The target was protein ApaG from Acetobacteraceae: MTSLPAFTARTGDVTVNVRPFWVDEHSDPDEHRYVWLYHVLIENNGQESIQLLSRSWTITDERGSQEQVHGEGVVGEQPIIAAKNSYQYTSGAELKTPSGFMEGIYHMIAPTSGHRFDVTVPAFSLDSPHHIGMTH

The starting antibody Fv, with VH and VL each numbered sequentially, was: VH: QVQLVQSGAEVKKPGASVKVSCKASGYTYTNYEINWMRQAPGQGLEWMGWIRSSSGKTTYADKFQGRVTFTLDTSISTAYMELSRLRSDDTAVYYCARYDYHDSPFAVYWGQGTLVTVSS VL: DVVMTQSPLSLPVTLGQPASISCRSSQSLLDSDREIFRHWYLQKPGQSPQLLIYLLFNRSSGVPDRFSGSGSGTDFTLKISRVEAEDVGVYYCMQTLKRRLTFGQGTKLEIK

A model of the two together, with the target as the first chain:
Amino acid sequence: MTSLPAFTARTGDVTVNVRPFWVDEHSDPDEHRYVWLYHVLIENNGQESIQLLSRSWTITDERGSQEQVHGEGVVGEQPIIAAKNSYQYTSGAELKTPSGFMEGIYHMIAPTSGHRFDVTVPAFSLDSPHHIGMTH
Amino acid sequence: QVQLVQSGAEVKKPGASVKVSCKASGYTYTNYEINWMRQAPGQGLEWMGWIRSSSGKTTYADKFQGRVTFTLDTSISTAYMELSRLRSDDTAVYYCARYDYHDSPFAVYWGQGTLVTVSS
Amino acid sequence: DVVMTQSPLSLPVTLGQPASISCRSSQSLLDSDREIFRHWYLQKPGQSPQLLIYLLFNRSSGVPDRFSGSGSGTDFTLKISRVEAEDVGVYYCMQTLKRRLTFGQGTKLEIK
Repeated sequence: MTSLPAFTARTGDVTVNVRPFWVDEHSDPDEHRYVWLYHVLIENNGQESIQLLSRSWTITDERGSQEQVHGEGVVGEQPIIAAKNSYQYTSGAELKTPSGFMEGIYHMIAPTSGHRFDVTVPAFSLDSPHHIGMTH
Repeated sequence: QVQLVQSGAEVKKPGASVKVSCKASGYTYTNYEINWMRQAPGQGLEWMGWIRSSSGKTTYADKFQGRVTFTLDTSISTAYMELSRLRSDDTAVYYCARYDYHDSPFAVYWGQGTLVTVSS
Repeated sequence: DVVMTQSPLSLPVTLGQPASISCRSSQSLLDSDREIFRHWYLQKPGQSPQLLIYLLFNRSSGVPDRFSGSGSGTDFTLKISRVEAEDVGVYYCMQTLKRRLTFGQGTKLEIK
């Protein structure tokens, strides 16, 4: 784990940290396929358990083209994150351009109260060595 | 949720061809690869290659090069695998499968399998 | 082509005892920081393969913590700390480097 950039957002007592990694081995620039992994750390610094129910992503490529993705849970789970504890997972992203970014929301519930709330996922850059977007 | 539904079982004679279909549903992301695998009775899994949904680009495993063809009909979200000049050792369950980078990283969602029996 | 070699191919185990399955890839030119594209699948009789471990050591949803993965270089290992009856089936290692899927031969785990 070298010192790669990390992106952080806070929503109340919940902190989300994202670290993207370029994946050359699954990318194919000749087919306009650019792949990253991203590692997410969700910290619950609050006083009650929270549960991640679903996520909503907006994925923007370098041409400004956007795609919306919604799905239940993350990596096949709807984790319950106890007070003062954290949850980590690794997932992936694919773009048709050598760079872009992702941003999103985790849709959460507090299981004991039934209160639903959204947690911000920071916008994070997806950069690759194939990005030569200088036009001047 | 993503589902891959394959065509039904087939019985073929040596020398014939077979075409197996794989219909994807519940999927909103259009840029993916459909992989094809097979498993002979009592044997392990064998990768045959993939076809990319956006471009139709194919990659075939060396063993099948020249005998297998992957195609797509994107209007009905269906991929096809055609294997020609069938031999008795082509008897197997054939699977289609798809990478997912968003729900389970690098997980492969599998179809239910299609039994192809080659006998004289 | 990359070859994935599993050991053992047959694994009879007493209930409650540990089990270990090894997988070795042939030599290939890989980014050394990216040796994580190694996965484990379980195929129960009459079923499609199910993901157990992805990216070397991550458990898939619903997989008990008695399953663990590890590895370095060309070698990686699946361990079961205490074998249960439901663990019976054929285990496959798999790699996804360069978007080519390569499977090991399979390890048949049986209760003796």

Every structure and change in binding described here was computed, not measured.

The first variant combined VH Arg52Ala, Tyr101Phe and Pro105Gly, and appeared to impair predicted binding severely. Originally, VH Arg52 formed a salt bridge with target Glu94, VH Tyr101 hydrogen-bonded to target His26, and VH Pro105 rested against target Ser91. The variant could not be placed reliably, leaving the cause unresolved.

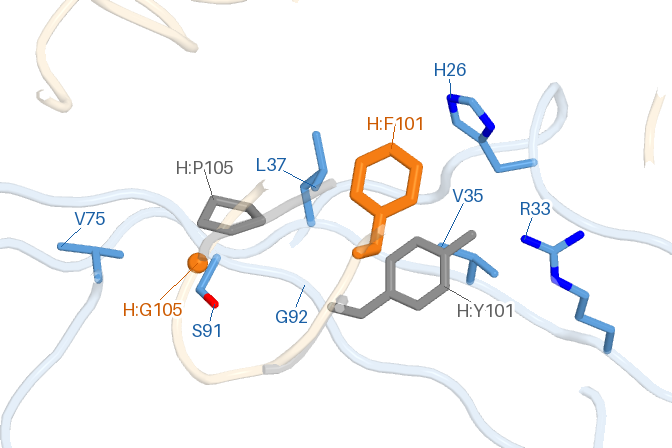
VH Tyr101Phe and Pro105Gly near target His26 and Ser91, with old side chains gray, new ones orange and target residues blue. Throughout, dashed lines are the polar contacts of just the one model drawn; a bond that most other predictions lack is treated as absent in the text.

Once VH Ser54Arg, VL Tyr54Gln and VL Ser61Gln were introduced, the modelled interaction strengthened. The binder shifted, and VH Arg54 hydrogen-bonded to the backbone of target Glu31, where serine had made no lasting contact. Neither glutamine engaged much, so arginine's reach was a plausible, unproven explanation. This variant replaced the starting design as the reference, the basis for further mutations and comparisons.

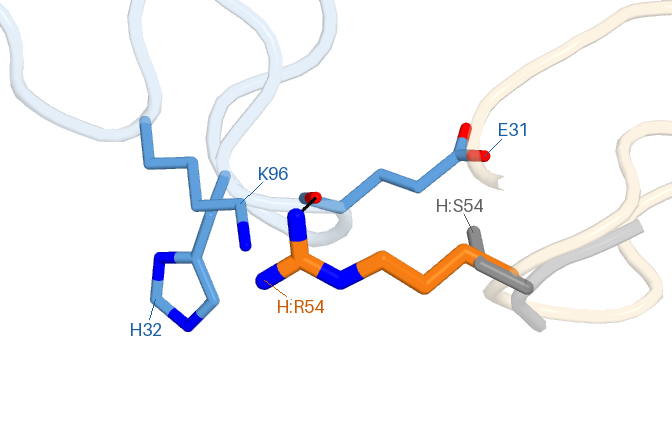
VH Ser54Arg near target Glu31, His32 and Lys96, with the old binder overlaid on the new pose.

For the VL Ser32Lys and Gln61Ser variant, predicted binding remained about the same. The lysine gained contact with target Met1, while VL position 61 lost only a glancing touch on target Gly76. Neither mutation was kept.

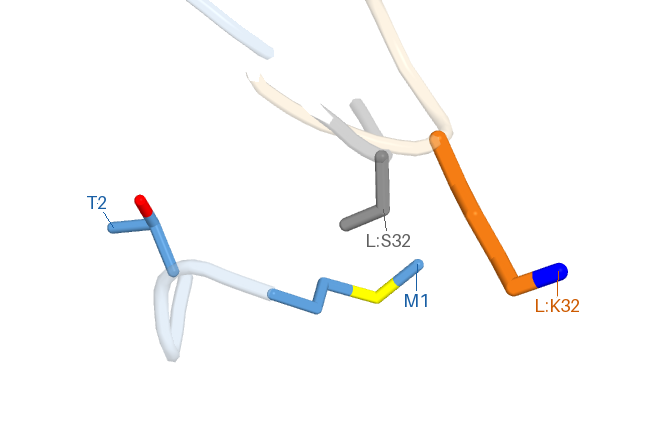
VL Ser32Lys beside target Met1 and Thr2.

It seemed that VH Arg54Ser and VL Asp33Lys, placed in the reference, were unfavorable to computed binding. The lysine settled against target Met1 and Phe21, but the serine lost the backbone bond to target Glu31, which may have mattered more.

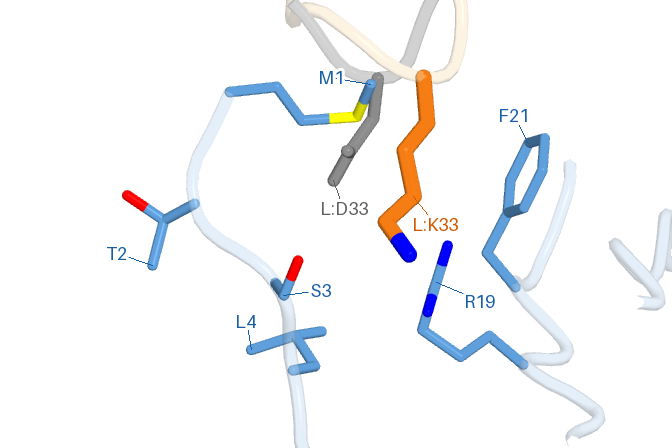
VL Asp33Lys near target Met1 and Phe21.

With VL Phe57Ala and Thr96Asp, the predicted interaction was undermined. VL position 57 had no stable contact either way. VL Asp96 kept its backbone hydrogen bond to target His26, but VH Phe106 and VL Leu97 lost their hold on that histidine, suggesting that a carboxylate disturbed its surroundings.

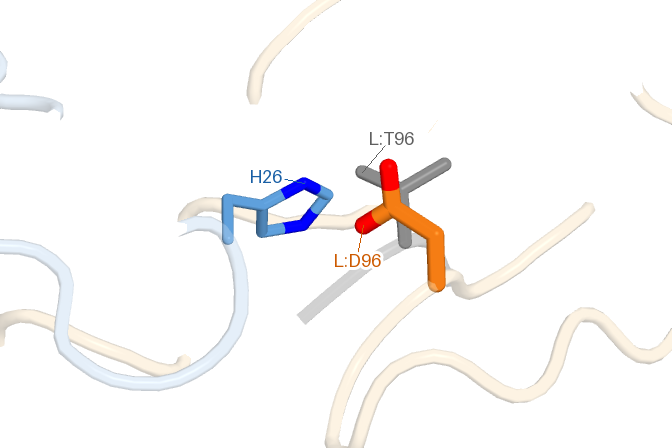
VL Thr96Asp beside target His26.

VH Tyr29Arg with VL Arg34His appeared to impair modelled binding greatly. VH Tyr29 had no steady partner, whereas VL Arg34 formed a salt bridge with target Glu25. A shorter, mostly neutral histidine would struggle to replace it, although there was no dependable pose to confirm this.

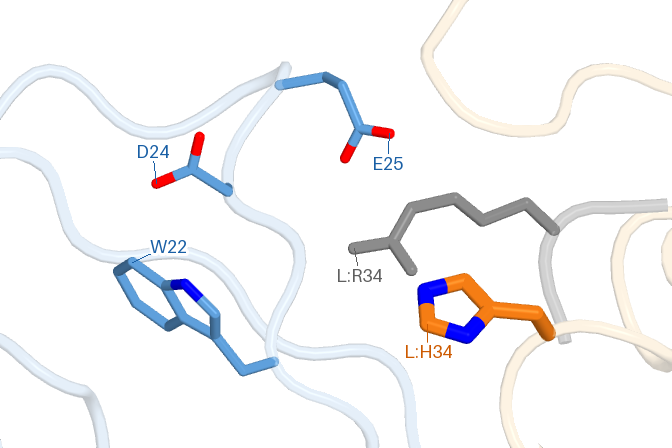
VL Arg34His near target Trp22, Asp24 and Glu25.

Once VH Arg52Lys and VL Arg99Ala were introduced, the computed interaction strengthened, and this became the reference. The lysine kept a salt bridge to target Asp28 and lost one to Glu31, but escaped the like charge of target Arg33. The alanine largely withdrew from target Glu25 and His26. In the shifted pose, the backbones of VH Arg54 and Ser55 gained hydrogen bonds to target Glu31. Perhaps a slimmer cation let CDR-H2 settle better, though neither mutation was tried alone.

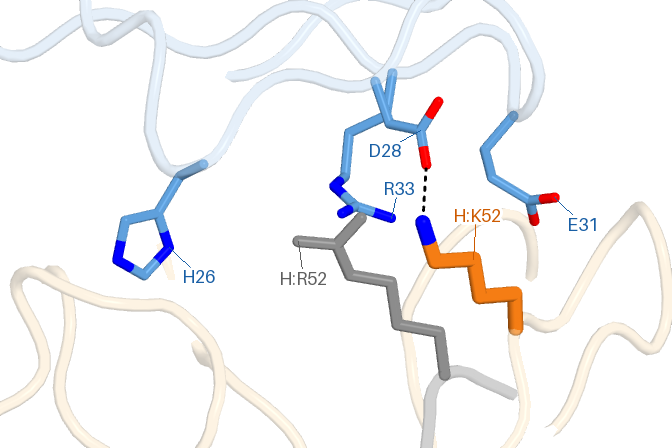
VH Arg52Lys among target Asp28, Glu31 and Arg33.

For the variant combining VL Glu35Leu with the reversions VL Gln54Tyr and Gln61Ser, predicted binding improved. Direct contacts did not explain this: the leucine and serine had no stable partners, and the tyrosine only grazed target Val75. Packing changed elsewhere, with VL Ile36 meeting target Leu37 and VH Tyr101 meeting target Arg33. All three mutations entered the reference.

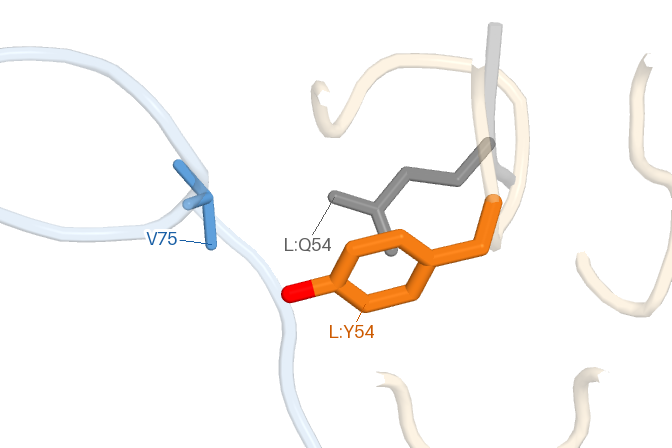
VL Gln54Tyr near target Val75.

It seemed that VH Glu33Leu and Arg54Ser were highly unfavorable to modelled binding. Leucine could not maintain the salt bridge to target Arg33, and serine only brushed target Glu31, where arginine had lain against both Glu31 and His32. The pose moved, and either loss could have contributed.

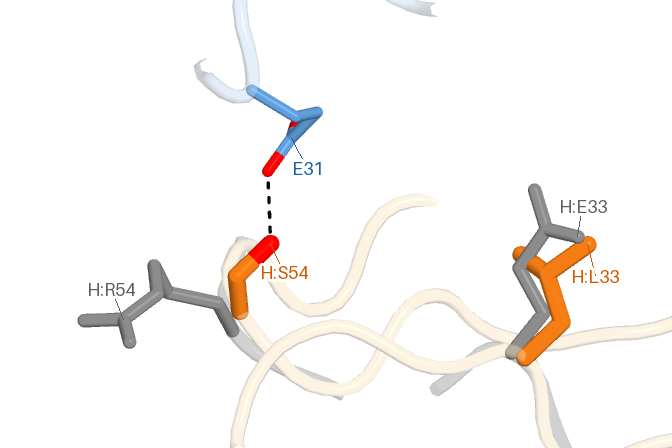
VH Arg54Ser and Glu33Leu with target Glu31, the old binder overlaid on the new pose.

With VH Lys52Arg and VL Asp31Ser, the predicted interaction was badly undermined. Arginine still paired with target Asp28 but brought positive charge close to target Arg33, and VH Ser53 and Arg54 lost their backbone bonds to target Glu31. The new serine also gave up a hydrogen bond to the backbone of target Met1. Salt bridges gained elsewhere apparently could not compensate.

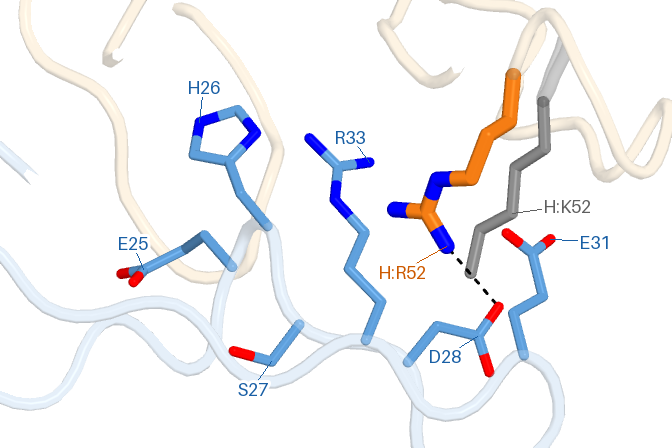
VH Lys52Arg near target Asp28, Glu31 and Arg33, with the old binder overlaid on the new pose.

VH Lys52Arg with VH His102Tyr appeared to impair computed binding. Where histidine had merely grazed target Glu67, tyrosine made a backbone hydrogen bond to target Ser91 and leaned on Gly92. However, the arginine again approached target Arg33, and VH Ser53 and Ser55 lost their backbone bonds to target Glu31, possibly outweighing those gains.

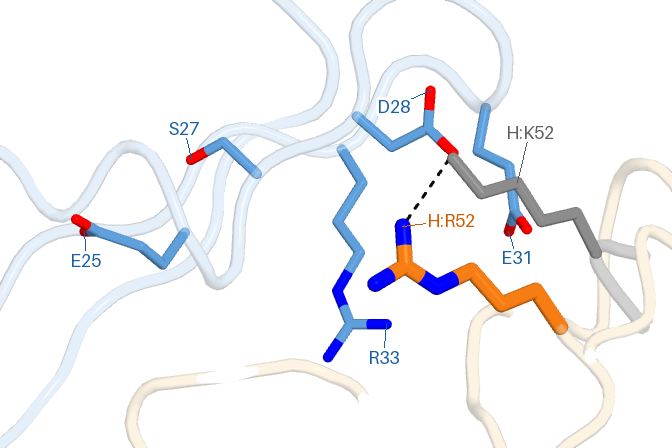
VH Lys52Arg among target Asp28, Glu31 and Arg33.

Once VH Asn31Ser, VH Tyr101Met and VL Thr96Ser were introduced, the predicted interaction weakened sharply. Both serines roughly preserved the earlier contacts. The tyrosine, however, had hydrogen-bonded to target His26 and lain against His26, Arg33, Val35 and Glu94. Methionine, lacking both ring and hydroxyl, only skimmed the last two, making it the likeliest cause.

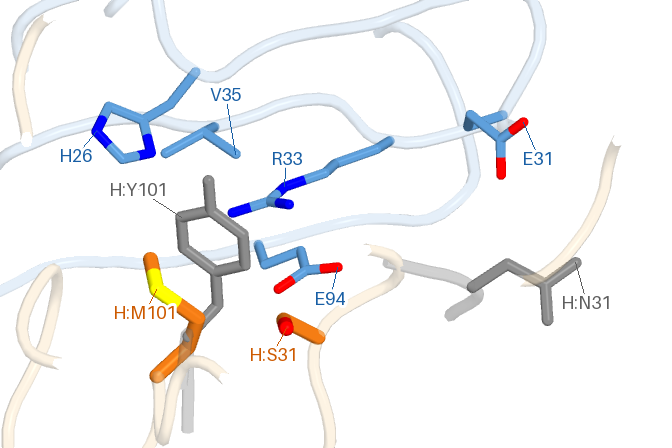
VH Tyr101Met and Asn31Ser near target His26, Arg33, Val35 and Glu94.

For the VH Lys52Arg, Tyr101Met and His102Tyr variant, modelled binding deteriorated greatly. In a shifted pose, VH Met101 and Tyr102 made backbone hydrogen bonds to target Gly92 and Ser91, respectively. These seemed a poor exchange for the lost aromatic packing and a loosened CDR-H2 grip on target Glu31.

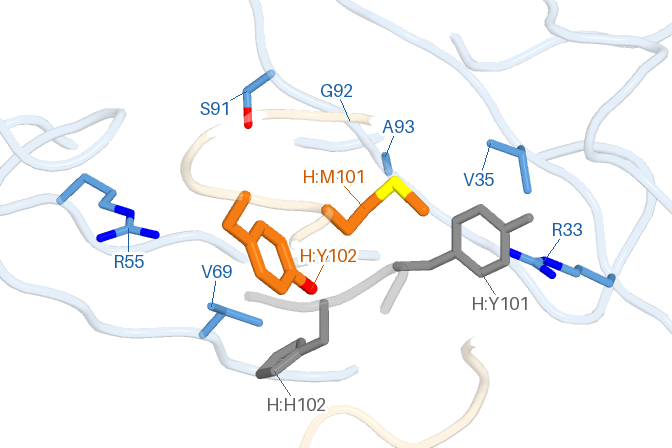
VH Tyr101Met and His102Tyr near target Val35, Ser91 and Gly92.

It seemed that VH Asn31Ser and Lys52Arg were unfavorable to predicted binding. VH position 31 stayed peripheral, while the arginine again sat near target Arg33 and VH Ser53 lost its bond to target Glu31. That recurring pattern pointed toward the arginine.

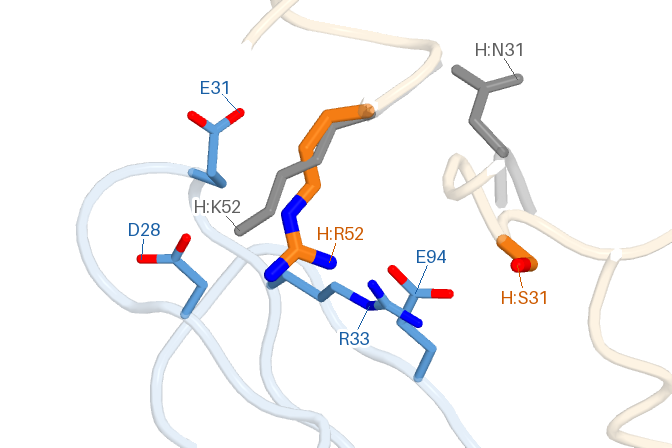
VH Lys52Arg and Asn31Ser near target Asp28, Glu31 and Arg33, with the old binder overlaid on the new pose.

With VH Tyr101Met, VH His102Tyr and VL Asp33Lys, the computed interaction was severely undermined. No trustworthy pose emerged. Of the replaced residues, only VH Tyr101 had made substantial contact, so its loss was again the leading suspect.

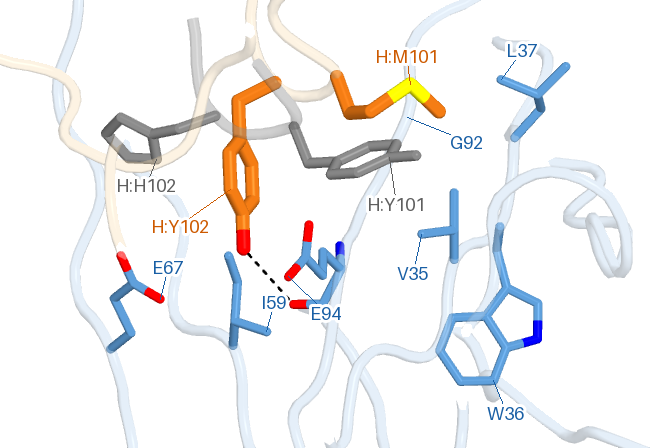
VH Tyr101Met and His102Tyr near target Val35, Glu67 and Glu94.

The best design was therefore the eighth variant, predicted to bind far better than the start, with a confidently modelled interface. It carried VH Arg52Lys and Ser54Arg, plus VL Glu35Leu and Arg99Ala: VH: QVQLVQSGAEVKKPGASVKVSCKASGYTYTNYEINWMRQAPGQGLEWMGWIKSRSGKTTYADKFQGRVTFTLDTSISTAYMELSRLRSDDTAVYYCARYDYHDSPFAVYWGQGTLVTVSS VL: DVVMTQSPLSLPVTLGQPASISCRSSQSLLDSDRLIFRHWYLQKPGQSPQLLIYLLFNRSSGVPDRFSGSGSGTDFTLKISRVEAEDVGVYYCMQTLKARLTFGQGTKLEIK

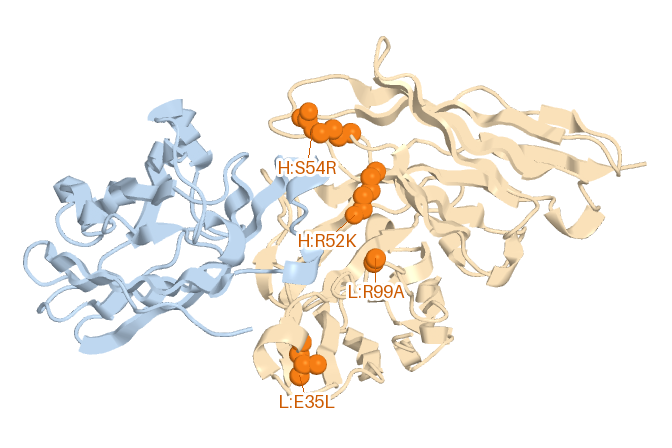
The final complex, with the target pale blue, the binder pale orange and side chains differing from the start as orange spheres.

What did this target want? Because mutations came in groups, individual preferences remained inferences. The predictions favored an aromatic center, with VH Tyr101, VH Phe106 and VL Phe37 covering target Val23, His26, Val35 and Leu37. Around it they favored complementary charges: VH Glu33 against target Arg33, VL Arg34 against target Glu25, and VH Lys52 against target Asp28. They also favored arginine at VH 54, with the CDR-H2 backbone holding target Glu31.

The predictions argued against restoring arginine at VH 52, replacing VH Tyr101, removing those charge pairs, or placing aspartate at VL 96 beside target His26. Extra contacts around target Met1, Ser91 or Gly92 did not rescue variants that disturbed these features.